# Fitting a helical minibinder to cold shock-like protein CspA

Target, CspA from Burkholderiales: MGIGIVKWFNDAKGFGFIEPEEGGEDVFAHFSAIQMDGFRTLKQGSKVTFDLVQGPKGKLAQNIQLLEPRPPRAERSPRPPSASEPGTAAYAE

Starting binder, 86 residues: GSEEDKDVDEEVKKVLEELEDVIDDLVDVLKDIKKKNGDKAAEKMIKTVADVIVEEAAEELGITNDEAIKKAKKIVTERIKEKVDS

Predicted starting complex, target first:
């Protein structure tokens, strides 16, 4: 399992590249390897987790999942404005 | 060439035409990969990308001839390398 940043993704053709945070070579990402509800696509700059698989076509990302640093807009219902707001949330939560 | 050779070349041409826009879109990101990861890494990525996009285009076009797919992969790989290295 690795962590990376989406470098580029073409929505029409459903593929792109992930730049691993640990360093090393960028990794090919196909939309079918993305684990998400709805239209399987990635935004440039999104942080993801993935499995690096050595396939016959080379290194591929599998089991691609969005990682928390793109927080909370992924939920169906909005969260409160801040889950750990300093100062204001101290009374209520 | 034989009729069979012309059929393979026609199928290869269809795949290349299907992929023209995608290849042009890829050139800039592959140049960046080359700059950051080196020539060897870029060549490996180009091959991976070419294999994937040719197989997808062939499936979309209903092309199942392995000879045409292999030839298209070789040509697409070389074309992307040329554009990236230019």
């Amino acid at each position: 399992m690795g962590i990376g940043i989406v470098k580029w993704f073409n929505d029409a053709k459903g593929f792109g590249f992930i730049e691993p945070e640990e360093g090393g070579e960028d990794v090919f990402a196909h939309f079918s390897a993305i684990q998400m509800d709805g239209f399987r696509t990635l935004k440039q700059g999104s942080k993801v987790t993935f499995d690096l698989v050595q396939g016959p076509k080379g290194k591929l990302a599998q089991n691609i999942q969005l990682l928390e640093p793109r927080p909370p807009r992924a939920e169906r219902s909005p969260r409160p404005p801040s889950a750990s707001e300093p100062g204001t949330a101290a009374y209520a939560e | 060439g034989s009729e069979e050779d012309k059929d393979v070349d026609e199928e290869v041409k269809k795949v290349l035409e299907e992929l023209e826009d995608v290849i042009d879109d890829l050139v800039d990101v592959l140049k960046d990969i080359k700059k950051k990861n080196g020539d060897k890494a870029a060549e490996k990525m180009i091959k991976t990308v070419a294999d994937v996009i040719v197989e997808e285009a062939a499936e979309e076009l209903g092309i199942t001839n392995d000879e045409a797919i292999k030839k298209a992969k070789k040509i697409v790989t070389e074309r992307i390398k040329e554009k990236v290295d230019s």

The site lies mainly on the target's β-strands, where Trp8, Phe15, Phe17 and Phe28 form an aromatic surface, bordered by the target's Lys7, Lys13, Lys57, Glu19, Glu25 and Asp26. The binder covers it with helices 1 and 2.

All structures and effects described here come from computation, not from experiment. Each design is made from the best one so far, the baseline, and compared with it. Below, residues belong to the binder unless assigned to the target.

## 1. K36R + T48M + I53A + E59Y

Lys36 in helix 1 pairs with target Glu19. In helix 2, Thr48 touches target Phe28 and Lys57, Ile53 meets target Phe15, and Glu59 has no lasting contact.

The predicted effect is positive, and this design becomes the baseline. Arg36 forms salt bridges with both target Glu19 and Asp26. Met48 gives up a backbone hydrogen bond but extends to target Gly58 and Leu60, while Ala53 still reaches target Phe15. Broader charge pairing and packing may both contribute.

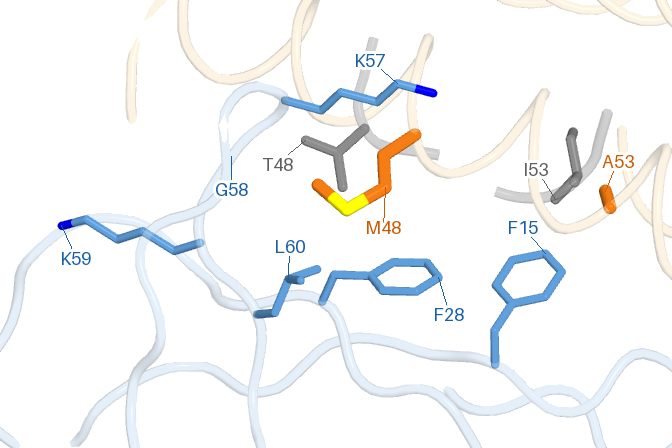
T48M + I53A near target Phe15, Phe28 and Lys57, with old side chains gray, new ones orange and target residues blue. Only one of the repeated predictions is pictured each time, with dashes for its possible hydrogen bonds; only those that persist from model to model count as bonds in the text.

## 2. L26F + N37S

In helix 1, Leu26 rests on target Trp8, Phe15 and Phe17, and Asn37 hydrogen-bonds to the backbone of target Gly24 and Asp26.

The modelled interface deteriorates sharply. Phe26 no longer reaches target Phe17, and Ser37 has no stable partner. The ring may fit poorly, and serine is probably too short to replace asparagine.

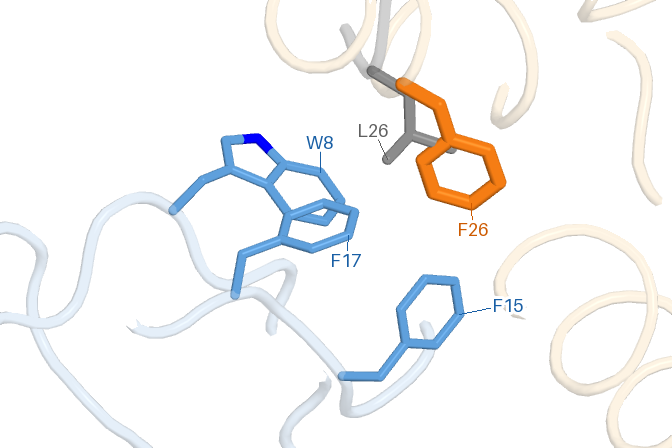
L26F beside target Trp8, Phe15 and Phe17.

## 3. E18D + M45L + K73T

Glu18 in helix 1 pairs with target Lys13, and Met45 in helix 2 covers target Phe17, Asp26, Val27 and Phe28. Lys73 in helix 3 makes no persistent contact.

This design is expected to be a stronger binder and is carried forward. Asp18 keeps the salt bridge, Leu45 retains both aromatic partners, and Asp51 now leans on target Lys57. These small differences do not clearly explain the gain.

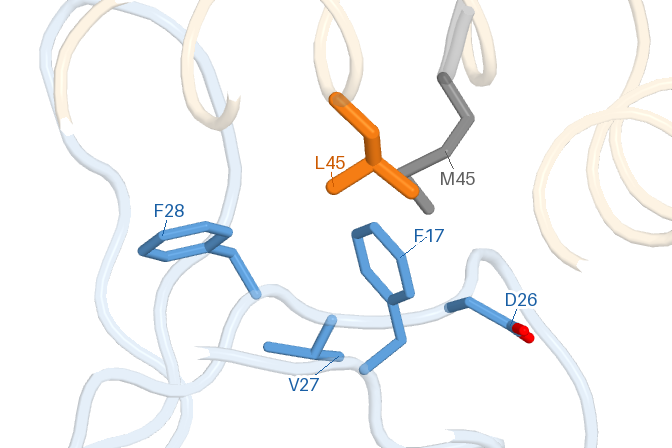
M45L among target Phe17, Asp26, Val27 and Phe28.

## 4. N37R + K44W + D51F

Asn37 bonds to the target backbone. In helix 2, Lys44 only grazes target Lys57, with which Asp51 forms a salt bridge.

The predicted effect is strongly negative, and no reliable binding geometry emerges. Losing polar partners while adding three bulky groups is a plausible cause.

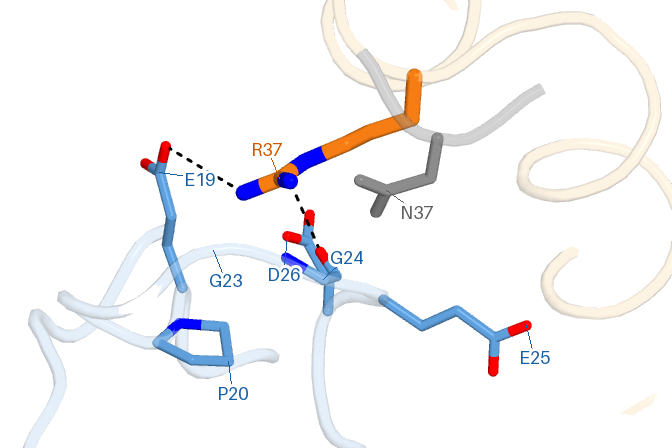
N37R near target Glu19, Gly24, Glu25 and Asp26.

## 5. D25F + R36Y + K47Q + Y59L

Asp25 in helix 1 hydrogen-bonds to target Trp8, and Arg36 bridges target Glu19 and Asp26. Lys47 and Tyr59 lack regular partners.

A much weaker binder is expected, and its placement is uncertain. Phenylalanine cannot reproduce the carboxylate's hydrogen bond, nor tyrosine the salt bridges, so either loss could matter.

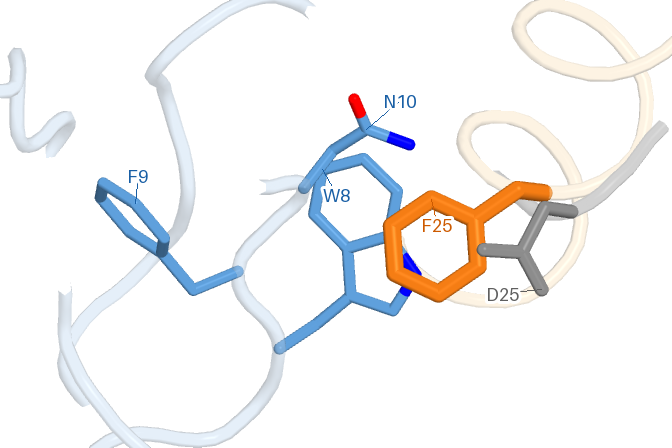
D25F, overlaid on the earlier design's pose, near target Trp8, Phe9 and Asn10.

## 6. E56W + Y59E

Glu56 in helix 2 lies against target Lys13, while Tyr59 has no consistent contact.

The modelled interface deteriorates greatly. Trp56 still touches target Lys13 and Glu59 remains unpaired, so the contacts offer little explanation. Removing a negative charge near the lysine may play a part.

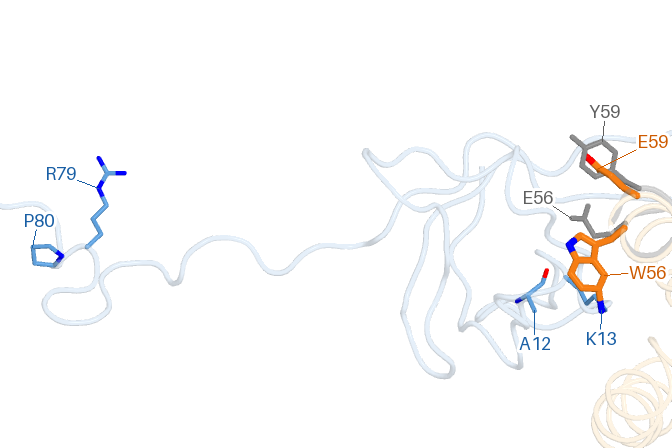
E56W + Y59E with target Ala12, Lys13, Arg79 and Pro80.

## 7. D18Y + L30R

Asp18 pairs with target Lys13, and Leu30 in helix 1 sits on target Phe17.

The predicted effect is large and negative, leaving no dependable model of the complex. The substitutions remove a salt bridge and probably force a charge into nonpolar surroundings.

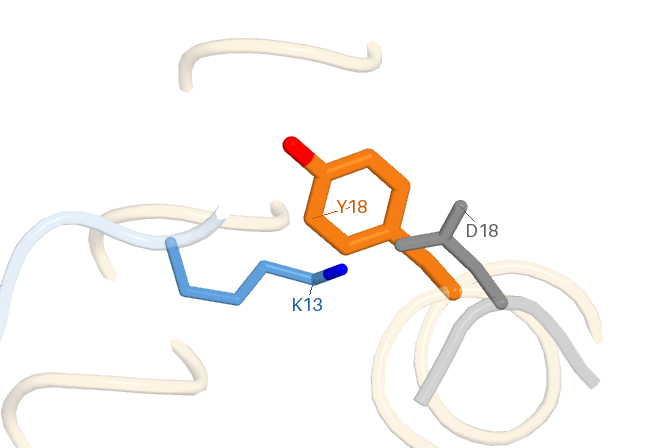
D18Y beside target Lys13.

## 8. E11R + K44S

Glu11 in helix 1 has no lasting target contact, and Lys44 just brushes target Lys57.

The modelled interface improves, and both substitutions enter the baseline. Ser44 hydrogen-bonds to the backbone of target Lys57, and a positive charge near that lysine is gone. This is a likely explanation, although an indirect effect of Arg11, still without a partner, cannot be excluded.

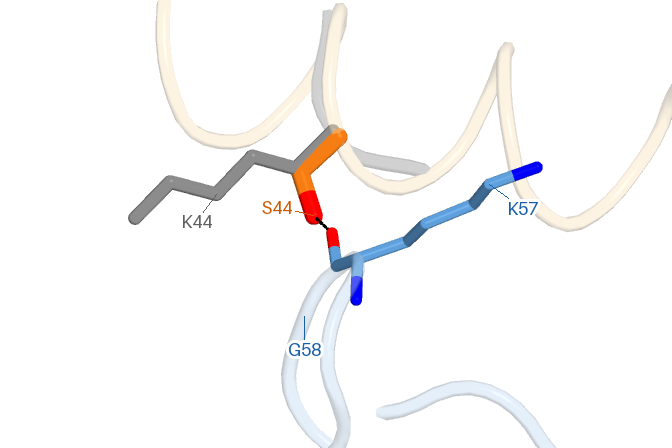
K44S next to target Lys57 and Gly58.

## 9. L19N + M48T + E56R

Leu19 and Glu56 both touch target Lys13, while Met48 spans target Phe28, Lys57 and Gly58.

This design is expected to be a weaker binder. Asn19 gains a hydrogen bond to target Lys13, but Glu60 loses its salt bridge to that lysine, and Thr48 reaches only target Phe28. Reduced packing and the positive Arg56 beside the lysine may outweigh the new bond.

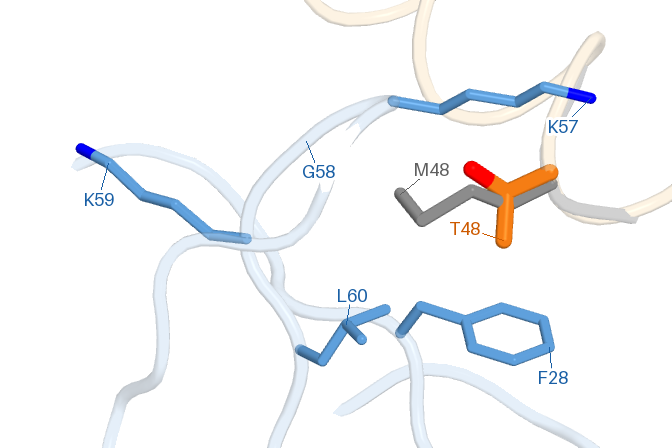
M48T with target Phe28 and Lys57 through Leu60.

## 10. I33W + A41S + S44A

Ile33 in helix 1 contacts target Phe17 and Asp26, Ala41 meets target Glu25, and Ser44 bonds to the target backbone.

The predicted effect is heavily negative, with no trustworthy bound arrangement. Tryptophan may overfill the space at position 33, and Ala44 lacks the hydroxyl that serine offers.

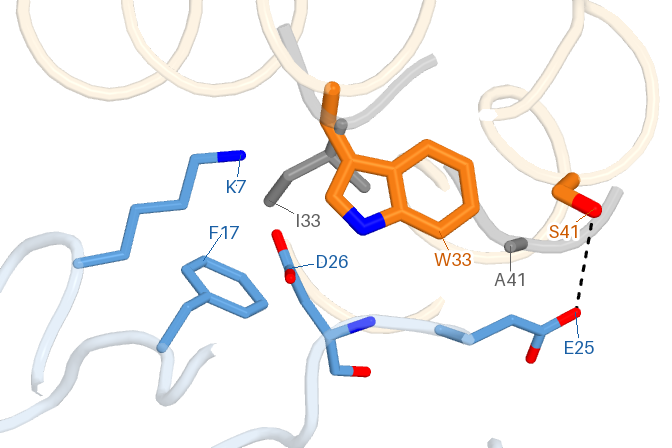
I33W + A41S near target Lys7, Phe17, Glu25 and Asp26.

## 11. L30V + I33V

Leu30 and Ile33 both press against target Phe17.

A far weaker binder is expected, and its position on the target is unresolved. Each side chain remains hydrophobic and loses just one carbon, which suggests that reach or shape matters here. Valine's modest helix propensity may add to the cost.

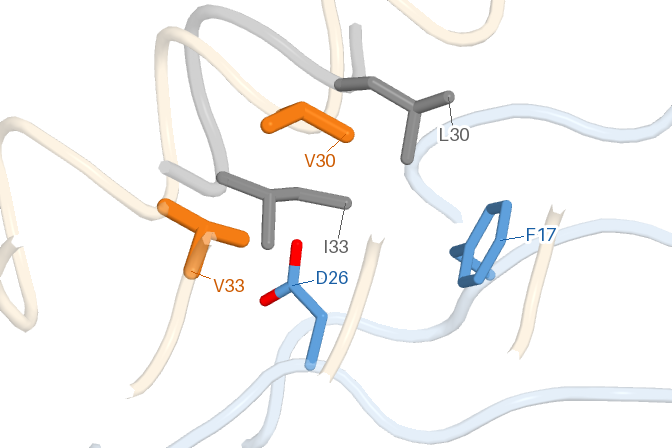
L30V + I33V beside target Phe17 and Asp26.

## 12. D18R + E60D

Asp18 and Glu60, on different helices, each form a salt bridge with target Lys13.

The modelled interface deteriorates. Arg18 brings a like charge to the lysine, the shorter Asp60 scarcely reaches it, and Asp25 loses contacts with target Trp8. Poorer charge complementarity is the likely cause.

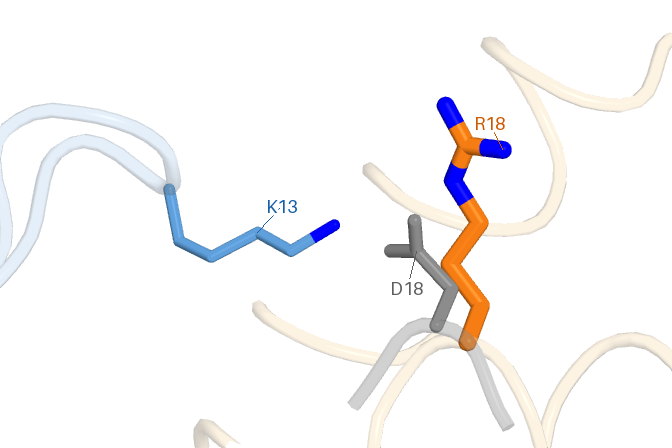
D18R next to target Lys13.

## 13. D18W + R36K + A53W + E56M

Asp18 and Glu56 contact target Lys13, Arg36 pairs with target Glu19 and Asp26, and Ala53 touches target Phe15.

Here the predicted effect is strongly negative. Lys36 preserves both salt bridges, and both tryptophans lie against target Lys13, but that lysine loses its pairing with positions 18 and 60. Nonpolar bulk seems a poor substitute for acidic partners.

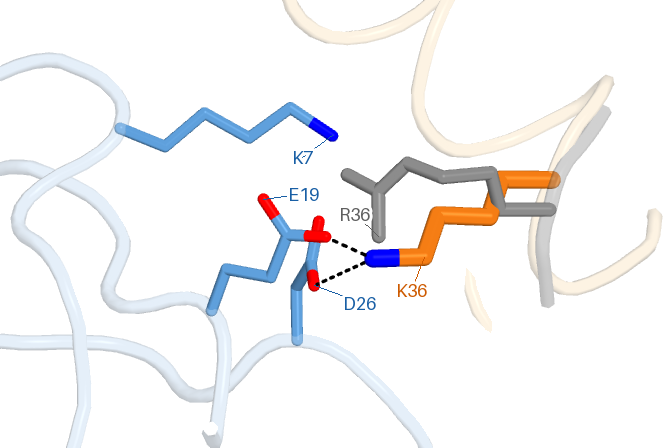
R36K among target Lys7, Glu19 and Asp26.

## 14. L45F + M48F + D51N + E56L

Leu45 and Met48 share target Phe28, Asp51 pairs with target Lys57, and Glu56 touches target Lys13.

The design is expected to bind much more weakly and cannot be placed with confidence. Two rigid rings may crowd the interface, while two target lysines each lose an acidic neighbor.

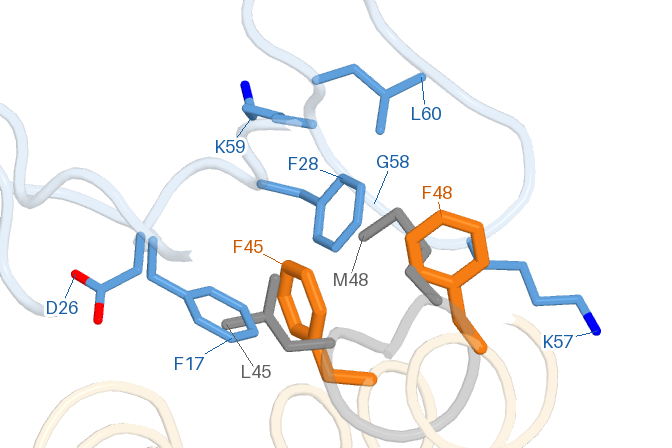
L45F + M48F near target Phe17, Phe28, Lys57 and Leu60.

## 15. L30T + V49R

Leu30 contacts target Phe17, and Val49 in helix 2 sits among target Phe15, Phe17 and Phe28.

The predicted effect is severely negative, and no convincing complex results. Burying arginine here is probably costly, and threonine offers less nonpolar surface than leucine.

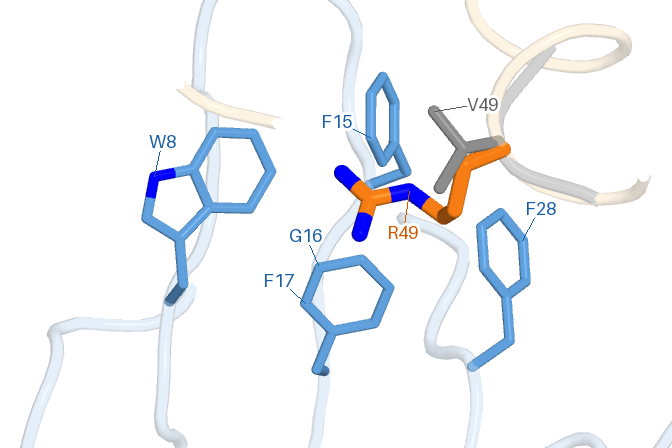
V49R, overlaid on the earlier design's pose, with target Trp8, Phe15, Phe17 and Phe28.

## 16. V22S + N37R + A41N + V49F

Val22 lightly touches target Trp8, Asn10, Lys13 and Phe15. Asn37 and Ala41 meet the target loop around Glu25, and Val49 contacts the three target phenylalanines.

The modelled interface deteriorates. Arg37 gains salt bridges to target Glu19 and Asp26, and Asn41 a backbone hydrogen bond. However, Phe49 touches only target Phe15, from which Val52 and Ala53 withdraw, suggesting that the ring props helix 2 away.

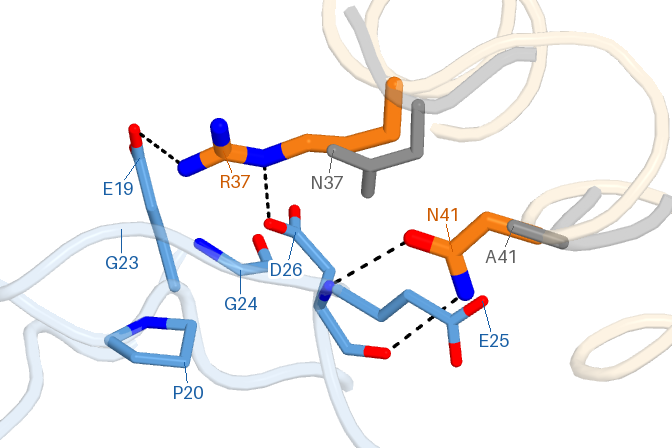
N37R + A41N near target Glu19, Gly24, Glu25 and Asp26.

## 17. L26A + V49A

Leu26 lies on target Trp8 and Phe15, and Val49 on target Phe15, Phe17 and Phe28.

The predicted effect is positive, making this the baseline. Ala26 retains only target Trp8 and Ala49 only target Phe15, while Leu45 gains target Val27. Contacts alone do not explain the result; small, helix-favoring alanines may let the helices settle better over the rings.

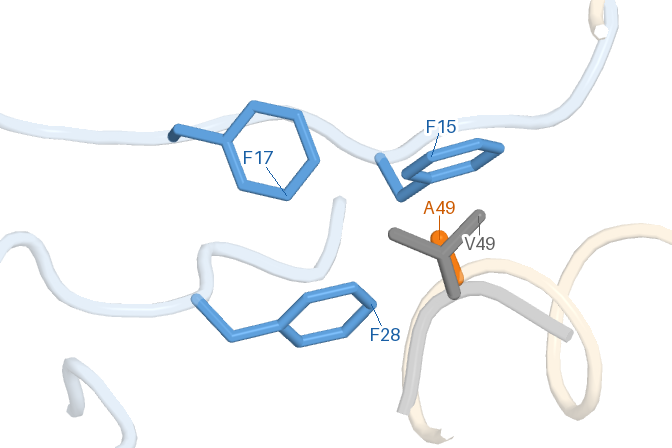
V49A facing target Phe15, Phe17 and Phe28.

## 18. D25L + A49V

Asp25 both packs against and hydrogen-bonds to target Trp8, and Ala49 touches target Phe15.

A weaker binder is expected. Val49 regains target Phe17 and Phe28, but Leu25 merely skims target Trp8 and Asn10. The lost hydrogen bonding may be responsible, though added bulk at position 49 could also contribute.

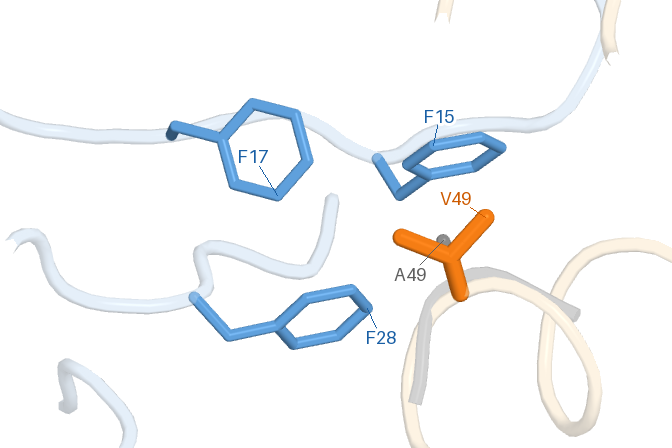
A49V facing target Phe15, Phe17 and Phe28.

## What the target asks of a binder

The best overall is design 17, expected to be a much stronger binder than the start. It carries E11R + E18D + L26A + K36R + K44S + M45L + T48M + V49A + I53A + E59Y + K73T.

Final sequence: GSEEDKDVDERVKKVLEDLEDVIDDAVDVLKDIKKRNGDKAAESLIKMAADVAVEEAAYELGITNDEAIKKATKIVTERIKEKVDS

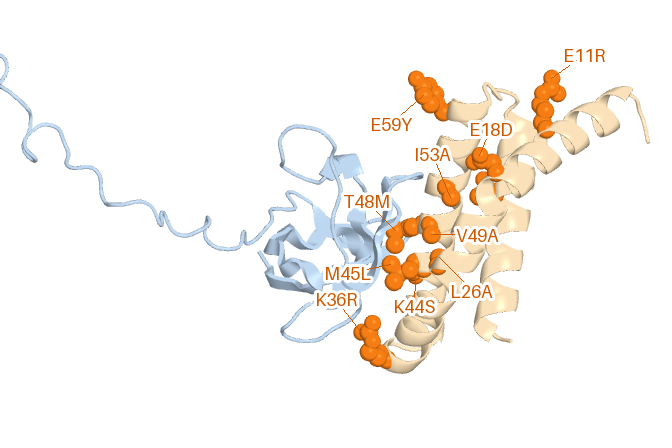
The final complex, with the target pale blue, the binder pale orange and side chains that differ from the start as orange spheres.

The predictions favor nonpolar, nonaromatic side chains over the target's rings: Leu30 and Ile33 on target Phe17, Leu45 and Met48 on target Phe28, and small alanines at 26, 49 and 53. Val29 and Val52 complete this surface but are never varied.

At the rim, they favor matched polar groups: Asp18, Glu56 and Glu60 around target Lys13, Asp25 at target Trp8, Arg36 between target Glu19 and Asp26, and Asp51 at target Lys57. Asn37 and Ser44 supply hydrogen bonds to the target backbone.

They disfavor new aromatic bulk or buried arginine in the center, shortening positions 30 and 33 together, and removing the acids around target Lys13. Because every design combines substitutions, each preference at a single position remains an inference.